# Reading a nanobody interface with a bacterial DUF2442 protein

The starting design is a 125-residue nanobody that sits on a bacterial DUF2442 domain-containing protein, mainly through its CDR2 and CDR3 loops. All structures here are computed, and each change in binding reflects a model's assessment of the interface, with nothing measured.

Target sequence: MYLAIKDVKPLEDYTLLLKFENNEERIFDVKPYLEIGKFKELKDKNLFESVRVSFDSIEWANQLDLDPELLYEKSYNKSVKRNI

Starting nanobody: DVQLVESGGGLVNPGGSLRLSCAASGRTSSIAAMGWFRQAPGKEREFVVAILLIASGSDAVSLEGRFTISRDNAKNTVYLQINSLRPEDTAVYYCASRESDGDSIRFLEENFDYWGQGTLVTVSS

Here is the predicted structure of the unmutated complex.
């Protein structure tokens, strides 16, 4: 069983704010994946910012997508306080 | 072309653990991900766990914490550790690999290019 993505917002430093169907908001870091195949194209900021919800997950304008289970498992909870 | 050979299946008691191995050979430099699926009698094949090759080494994704994947880069081998085994874990476990040519990182059956023959895990009741 997996949680679908309900909303996505591109943030700074190749990160995404994801809202899952259970209303959790989580931060996902895309940087680790930027060297895999066509994901290298996401280094272009305009392309990175094209991300939108598609079906049960997310998609960029070049039709790249990510598994919703990957997005949930490797994200961290937005409500966790971050001291910078 | 990639060949995958699973091993380590067998009969285990409930609550036990088992470690499955999958050795990859052939054009292993083109592999972007390796993973495990399972098919129980009368059920569809389902995703269990995968490991992605990324710039910082590797990254694993699992449906449940009882399933752990690890990789021995020197041997092109991945391992599936299954803990706290239950009768419903009885299935044929398949190793699968995915090429680095994809536009998508999804853990669906259709996104994996090469498959092993499977190894049977039976959890006694």
């Amino acid at each position: 069983m997996y949680l679908a993505i309900k909303d996505v917002k591109p943030l700074e430093d190749y990160t995404l704010l994801l809202k899952f169907e259970n209303n959790e908001e989580r931060i996902f870091d895309v940087k680790p994946y930027l060297e895999i195949g066509k994901f290298k194209e996401l280094k272009d900021k305009n392309l990175f910012e094209s991300v939108r919800v598609s079906f049960d997950s997310i998609e960029w304008a070049n039709q790249l997508d990510l598994d919703p289970e990957l997005l949930y498992e490797k994200s961290y909870n937005k409500s966790v306080k971050r001291n910078i | 072309d990639v060949q995958l050979v699973e091993s380590g299946g067998g009969l285990v008691n409930p609550g036990g653990s088992l470690r499955l191995s999958c050795a990859a050979s052939g054009r292993t430099s083109s592999i972007a991900a390796m993973g495990w699926f399972r098919q129980a009698p009368g059920k569809e094949r389902e995703f269990v766990v995968a490991i992605l090759l990324i710039a910082s080494g590797s990254d694993a994704v699992s449906l449940e914490g009882r399933f752990t994947i690890s990789r021995d880069n020197a041997k092109n081998t991945v391992y599936l550790q299954i803990n706290s085994l239950r009768p419903e874990d009885t299935a044929v476990y398949y190793c699968a690999s995915r090429e680095s040519d994809g536009d998508s990182i999804r853990f669906l059956e259709e996104n994996f290019d090469y498959w092993g023959q499977g190894t049977l895990v039976t959890v006694s009741s």

Numbering runs sequentially along each chain, without an antibody numbering scheme. The binder's CDR2 and the framework after it lie against the target's helical residues Pro32, Tyr33, Leu70 and Lys74. CDR3 forms backbone hydrogen bonds with a target loop carrying Asp65 and Asp67, and also reaches the target's Lys38, Phe39 and Asp56.

Mutations are always in the binder. Each variant is built on and compared with the reference, the best design so far, which is initially the starting design.

## 1. L52W and I54L

In CDR2, Leu52 packs against target Tyr33 and Leu70, and Ile54 against target Pro32 and Ile36. What follows from L52W and I54L?

Result: The pair is predicted to impair binding, and no reliable pose emerges. Tryptophan may be too bulky between the two helices, although its effect cannot be separated from that of I54L.

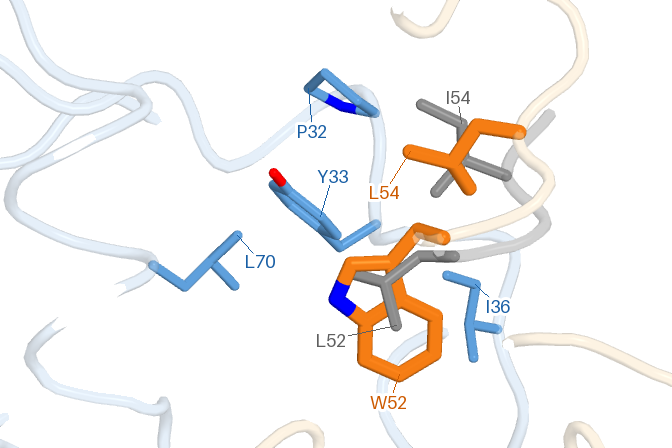
I54L and L52W beside target Pro32, Tyr33, Ile36 and Leu70, with old side chains gray, new ones orange and target residues blue. Throughout, dashed lines are the polar contacts of just the one model drawn; the description keeps to bonds found in a majority of the models.

## 2. L52F and D59E

Binder Asp59 hydrogen-bonds to target Tyr33 and forms a salt bridge with Lys74. How does D59E fare alongside L52F, at the Tyr33 and Leu70 contact?

Result: Predicted binding is essentially unchanged, so the reference stays. Phe52 keeps leucine's partners, while Glu59 retains the salt bridge but loses the hydrogen bond. Small gains and losses in CDR3 accompany them. Both positions seem to accept a related, somewhat larger side chain.

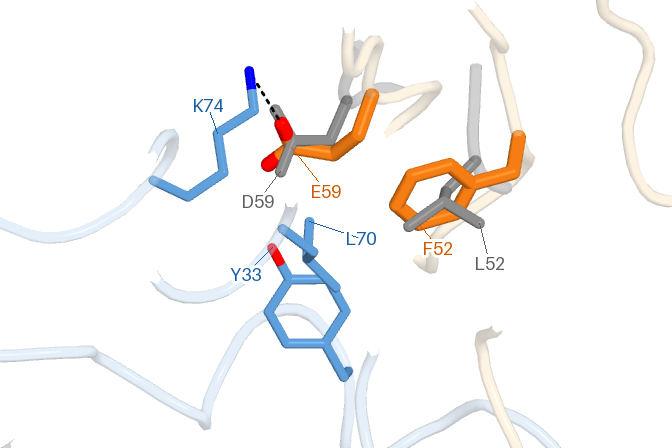
D59E and L52F with target Tyr33, Leu70 and Lys74.

## 3. D59S and F107R

D59S removes the charge facing target Lys74. F107R replaces a CDR3 residue that rests on target Asp67 and makes a backbone hydrogen bond to it. What is the effect?

Result: The model expects impaired binding and cannot place the nanobody with confidence. Arginine might seem suited to an acidic neighbour, but the ring's packing may matter more. The serine could also contribute.

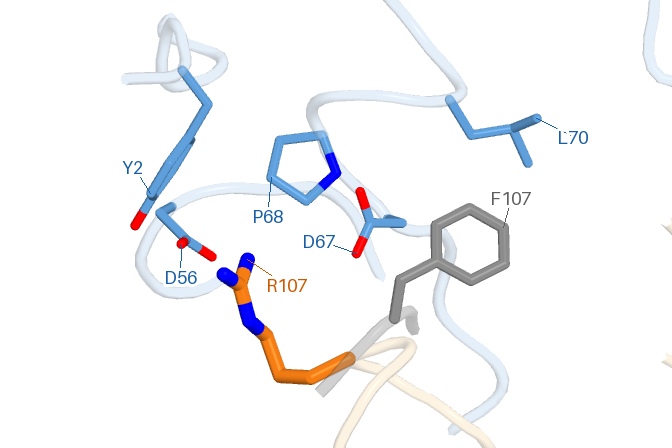
F107R laid onto the reference pose, with target Tyr2, Asp56, Asp67, Pro68 and Leu70.

## 4. L53P, S100R, D103V and R106G

Binder Leu53 and Ser100 only graze target Ile36 and Gly37, respectively. Asp103 packs on target Lys38 and pairs backbones with Asp65, while Arg106 forms salt bridges with target Asp56, Asp65 and Asp67. What happens when all four change?

Result: This combination is predicted to impair binding, leaving no trustworthy pose. Glycine cannot replace arginine's salt bridges, a plausible cause, though any of the four mutations could be involved.

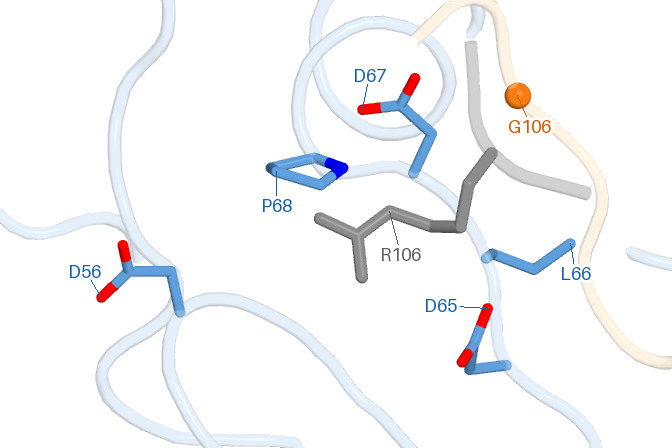
R106G with target Asp56, Asp65, Leu66, Asp67 and Pro68.

## 5. S104Y and F107K

Binder Ser104 hydrogen-bonds to target Asp65, and Phe107 lies against target Asp67. How do tyrosine and lysine do in their places?

Result: Impaired binding is predicted, and the pose is uncertain. Tyrosine keeps a hydroxyl but holds it much farther from the backbone, perhaps beyond Asp65. Lysine, like arginine earlier, gives up the ring at 107. Either could be responsible.

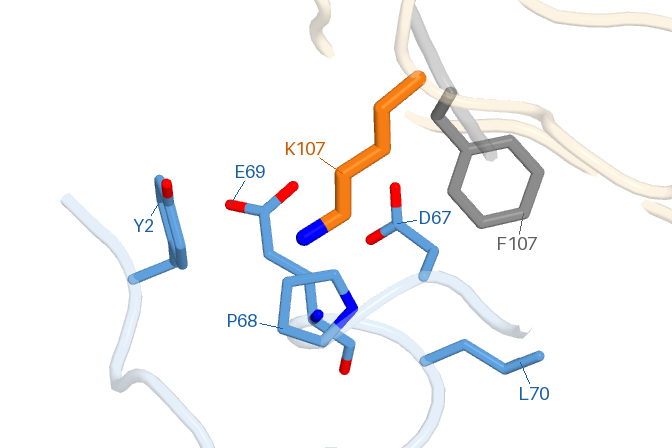
F107K placed on the reference pose, near target Tyr2, Asp67, Pro68, Glu69 and Leu70.

## 6. L53V, I54Y, S104L and I105G

Binder Leu53 and Ile54 lie by target Ile36, and Ser104 bonds to target Asp65. Ile105 packs on target Phe39 and Leu66 and pairs backbones with Asp65 and Asp67. What do these four mutations do?

Result: Together they are predicted to impair binding, with no dependable pose. Glycine strips away a hydrophobic side chain and leucine removes a hydroxyl, so CDR3 may lose two supports. The CDR2 mutations cannot be judged separately.

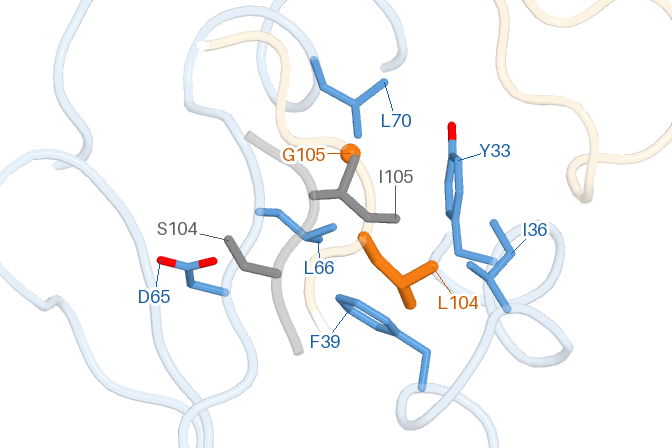
I105G and S104L overlaid on the reference pose, with target Tyr33, Ile36, Phe39, Asp65, Leu66 and Leu70.

## 7. D103F and F107Y

Binder Asp103 sits against target Lys38, and Phe107 against target Asp67. What comes of D103F with F107Y?

Result: The prediction is impaired binding, without a convincing pose. Replacing an acid beside a lysine with a bulky ring is the more drastic change, but the added hydroxyl at 107 may also be unwelcome.

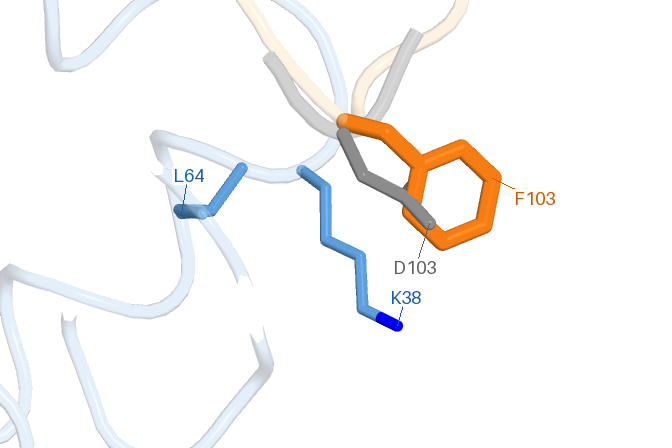
D103F with target Lys38 and Leu64.

## 8. S100T and I105W

Binder Ser100 brushes target Gly37, while Ile105 packs on target Phe39 and Leu66. How does enlarging both affect the interface?

Result: The variant is predicted to improve binding greatly and becomes the reference. Trp105 keeps both packing partners and adds target Ile36, retaining a backbone hydrogen bond to Asp65 but not Asp67. Binder Asp103 gains target Gln63 and Phe107 gains Leu70, while Leu52 loosens from Leu70 and Arg106 loses its Asp67 salt bridge.

Thr100 still only brushes Gly37. The likeliest explanation is that tryptophan fills the hydrophobic patch more fully, though neither mutation is tested alone.

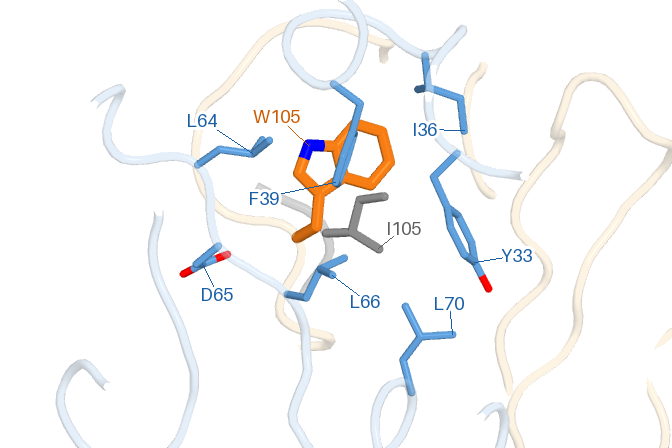
I105W among target Tyr33, Ile36, Phe39, Leu64, Asp65, Leu66 and Leu70.

## 9. T100L and D103E

Binder Thr100 lies at the edge of the interface by target Gly37. Asp103 now forms a salt bridge with target Lys38, packs on Gln63 and pairs backbones with Asp65. What do T100L and D103E bring?

Result: They are predicted to impair binding severely. Glu103 keeps all of aspartate's contacts, and Leu100 merely skims target Ile36 and Gly37. The contacts do not explain the loss.

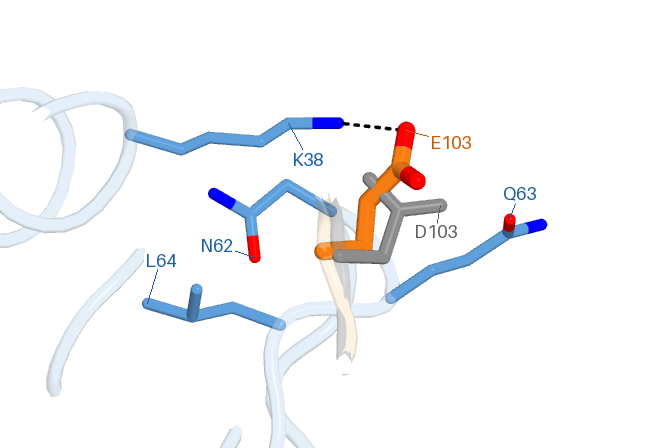
D103E with target Lys38, Asn62, Gln63 and Leu64.

## 10. I54V and G102S

Binder Ile54 now packs on target Pro32, Tyr33 and Ile36, and Gly102 lightly touches target Lys38 and Leu64. What if one shrinks and the other grows?

Result: A large impairment of binding is predicted. Val54 holds only Ile36, and Ser102 has no steady contact. Binder Asp59 loses its Lys74 salt bridge and Asp103 leaves Gln63, although Ser62 gains a backbone hydrogen bond to target Glu73. Valine may be too short, or CDR3 may need glycine's flexibility.

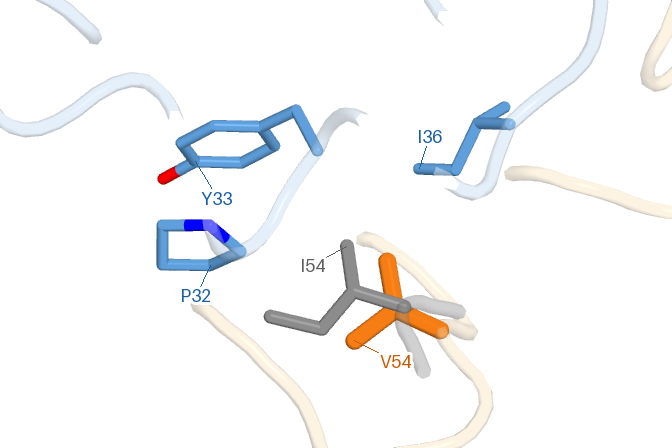
I54V with target Pro32, Tyr33 and Ile36.

## 11. L53F and I54L

Binder Leu53 grazes target Ile36, beside Ile54 on the Pro32, Tyr33 and Ile36 patch. How do L53F and I54L compare?

Result: This pair is predicted to improve binding and is carried forward. Phe53 stays marginal, Leu54 packs on Tyr33 and Ile36, and the salt bridge from binder Asp59 to target Lys74 disappears. These contacts do not account for the gain. Leucine is tolerated at 54 here, which casts more suspicion on L52W in the first variant.

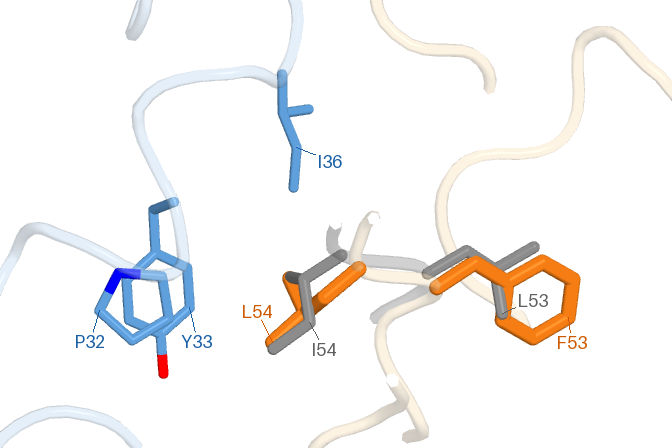
I54L and L53F with target Pro32, Tyr33 and Ile36.

## 12. D59P, E99D, R106K and L108R

Binder Asp59 hydrogen-bonds to target Tyr33 and packs on Lys74. Arg106 forms a salt bridge with target Asp56 and packs on Asp65. Glu99 and Leu108 have no steady target contact. What does changing all four do?

Result: Improved binding is predicted, and this variant becomes the reference. Pro59 keeps the Lys74 packing without the hydrogen bond. Lys106 preserves arginine's contacts and adds packing on Asp67, while binder Leu54 picks up target Pro32. Asp99 and Arg108 make no steady contact. Proline may stiffen CDR2, and Arg108 may complement the acidic target from a distance, but no single mutation can be credited.

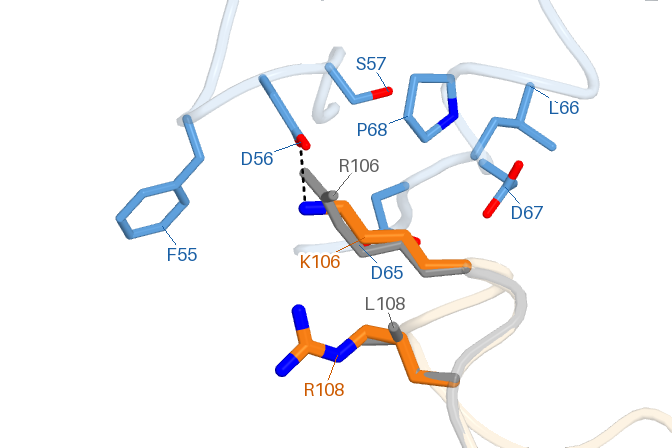
R106K and L108R near target Phe55, Asp56, Ser57, Asp65, Leu66, Asp67 and Pro68.

## 13. L54V, P59T, G102D and F107S

Binder Leu54 covers target Pro32, Tyr33 and Ile36, and Pro59 rests on Lys74. Gly102 skims target Lys38 and Leu64, and Phe107 packs on Asp67 and Leu70. How does this set of replacements fare?

Result: It is predicted to impair binding sharply, and no reliable pose is found. Smaller side chains at 54 and 107 probably sacrifice packing. As in variant 10, valine at 54 comes with loss of Gly102, so their effects remain entangled.

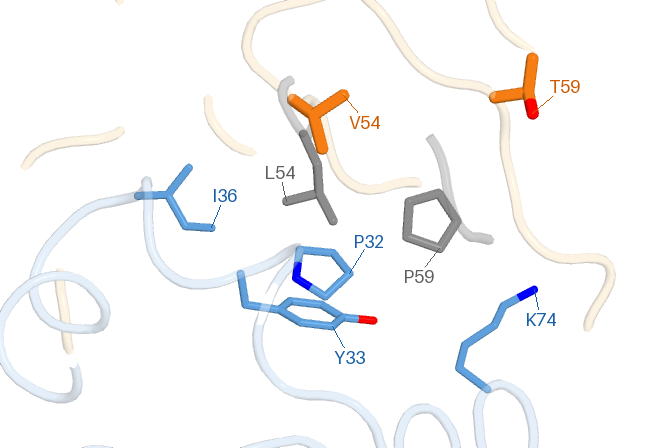
L54V and P59T laid onto the reference pose, with target Pro32, Tyr33, Ile36 and Lys74.

## 14. L52V and S104Y

Binder Leu52 now touches target Tyr33 and Leu70 only lightly, while Ser104 still bonds to target Asp65. What follows from L52V with S104Y?

Result: The model predicts heavily impaired binding and gives no confident placement. With Leu52 so peripheral, tyrosine displacing the serine hydrogen bond is the likelier cause, though valine could alter the shape of CDR2.

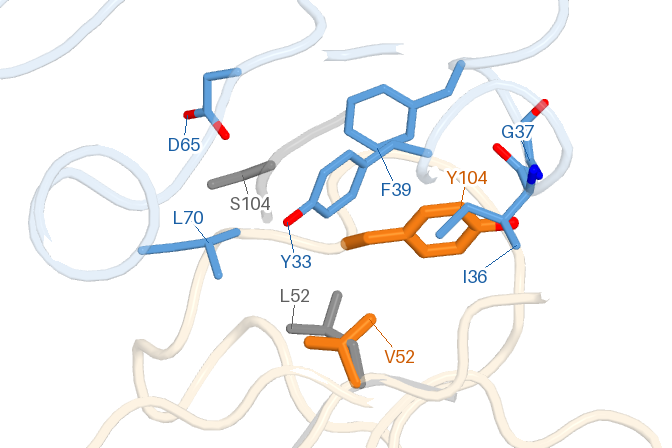
S104Y and L52V placed on the reference pose, with target Tyr33, Ile36, Gly37, Phe39, Asp65 and Leu70.

## 15. P59D and S104Y

P59D restores the binder's original residue facing target Lys74, and S104Y replaces the serine bonded to target Asp65. What is their joint effect?

Result: Binding is predicted to be strongly impaired, with the pose unresolved. Asp59 is compatible with earlier references, whereas every variant carrying Tyr104 loses its pose. That points toward tyrosine without isolating it.

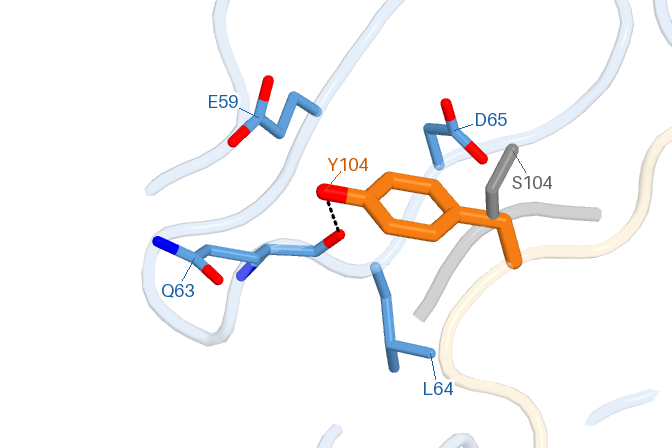
S104Y with target Glu59, Gln63, Leu64 and Asp65.

## 16. W105N and K106Y

Binder Trp105 packs on target Ile36, Phe39 and Leu66, and Lys106 forms a salt bridge with target Asp56. How do asparagine and tyrosine serve there?

Result: The pair is predicted to impair binding greatly, and no credible pose remains. A small polar residue probably leaves the hydrophobic patch unfilled, while tyrosine offers no charge to the aspartates.

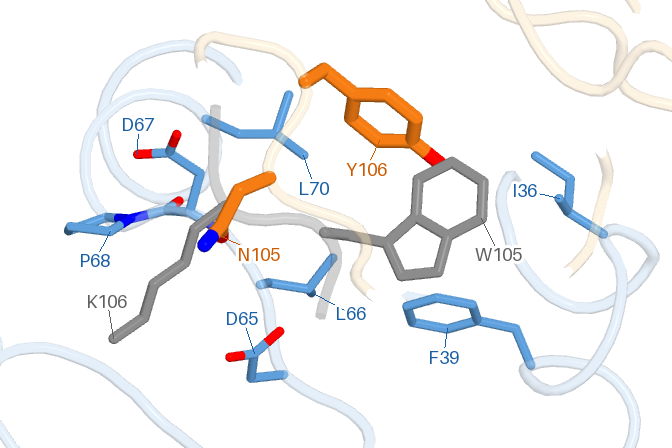
W105N and K106Y with target Ile36, Phe39, Asp65, Leu66, Asp67, Pro68 and Leu70.

## What the target wants from a binder

Variant 12 is the best overall, with a confidently modelled interface and far better predicted binding than the start. It carries L53F, I54L, D59P, E99D, S100T, I105W, R106K and L108R.

Final nanobody: DVQLVESGGGLVNPGGSLRLSCAASGRTSSIAAMGWFRQAPGKEREFVVAILFLASGSPAVSLEGRFTISRDNAKNTVYLQINSLRPEDTAVYYCASRDTDGDSWKFREENFDYWGQGTLVTVSS

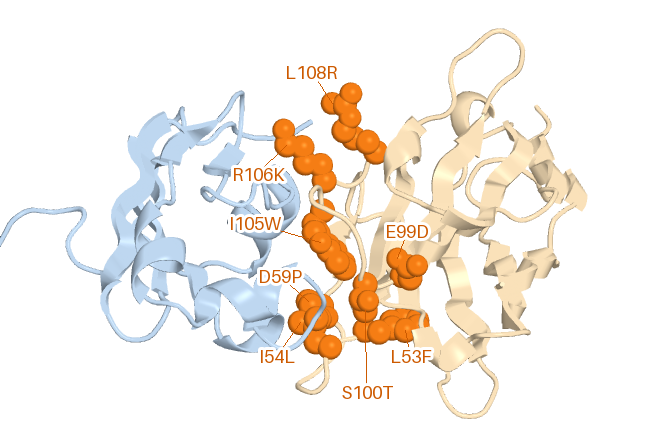
The final complex, with the target pale blue, the binder pale orange and side chains that differ from the start as orange spheres.

The predictions favor a CDR3 that hydrogen-bonds along the target's Asp65 to Asp67 loop, with tryptophan at binder position 105 covering target Ile36, Phe39 and Leu66. Around it they favor aspartate at 103 for target Lys38, serine at 104 for Asp65, lysine or arginine at 106 for Asp56, and phenylalanine at 107 against Asp67 and Leu70.

In CDR2, they favor leucine or isoleucine at 54 against target Pro32, Tyr33 and Ile36. Position 59 needs no salt bridge, since proline serves against target Lys74. Binder framework residues Ala60 and Val61 add a backbone hydrogen bond to Lys74 and packing on Glu69 and Leu70.

Because mutations always come in groups, the cautions are inferences. The predictions disfavor bulk at 104, a tiny or polar residue at 105, loss of positive charge at 106, and replacing Asp103 or Phe107. Valine at 54, tryptophan at 52, large residues at 100 and substitutions of Gly102 also appear only in variants with weaker predicted binding.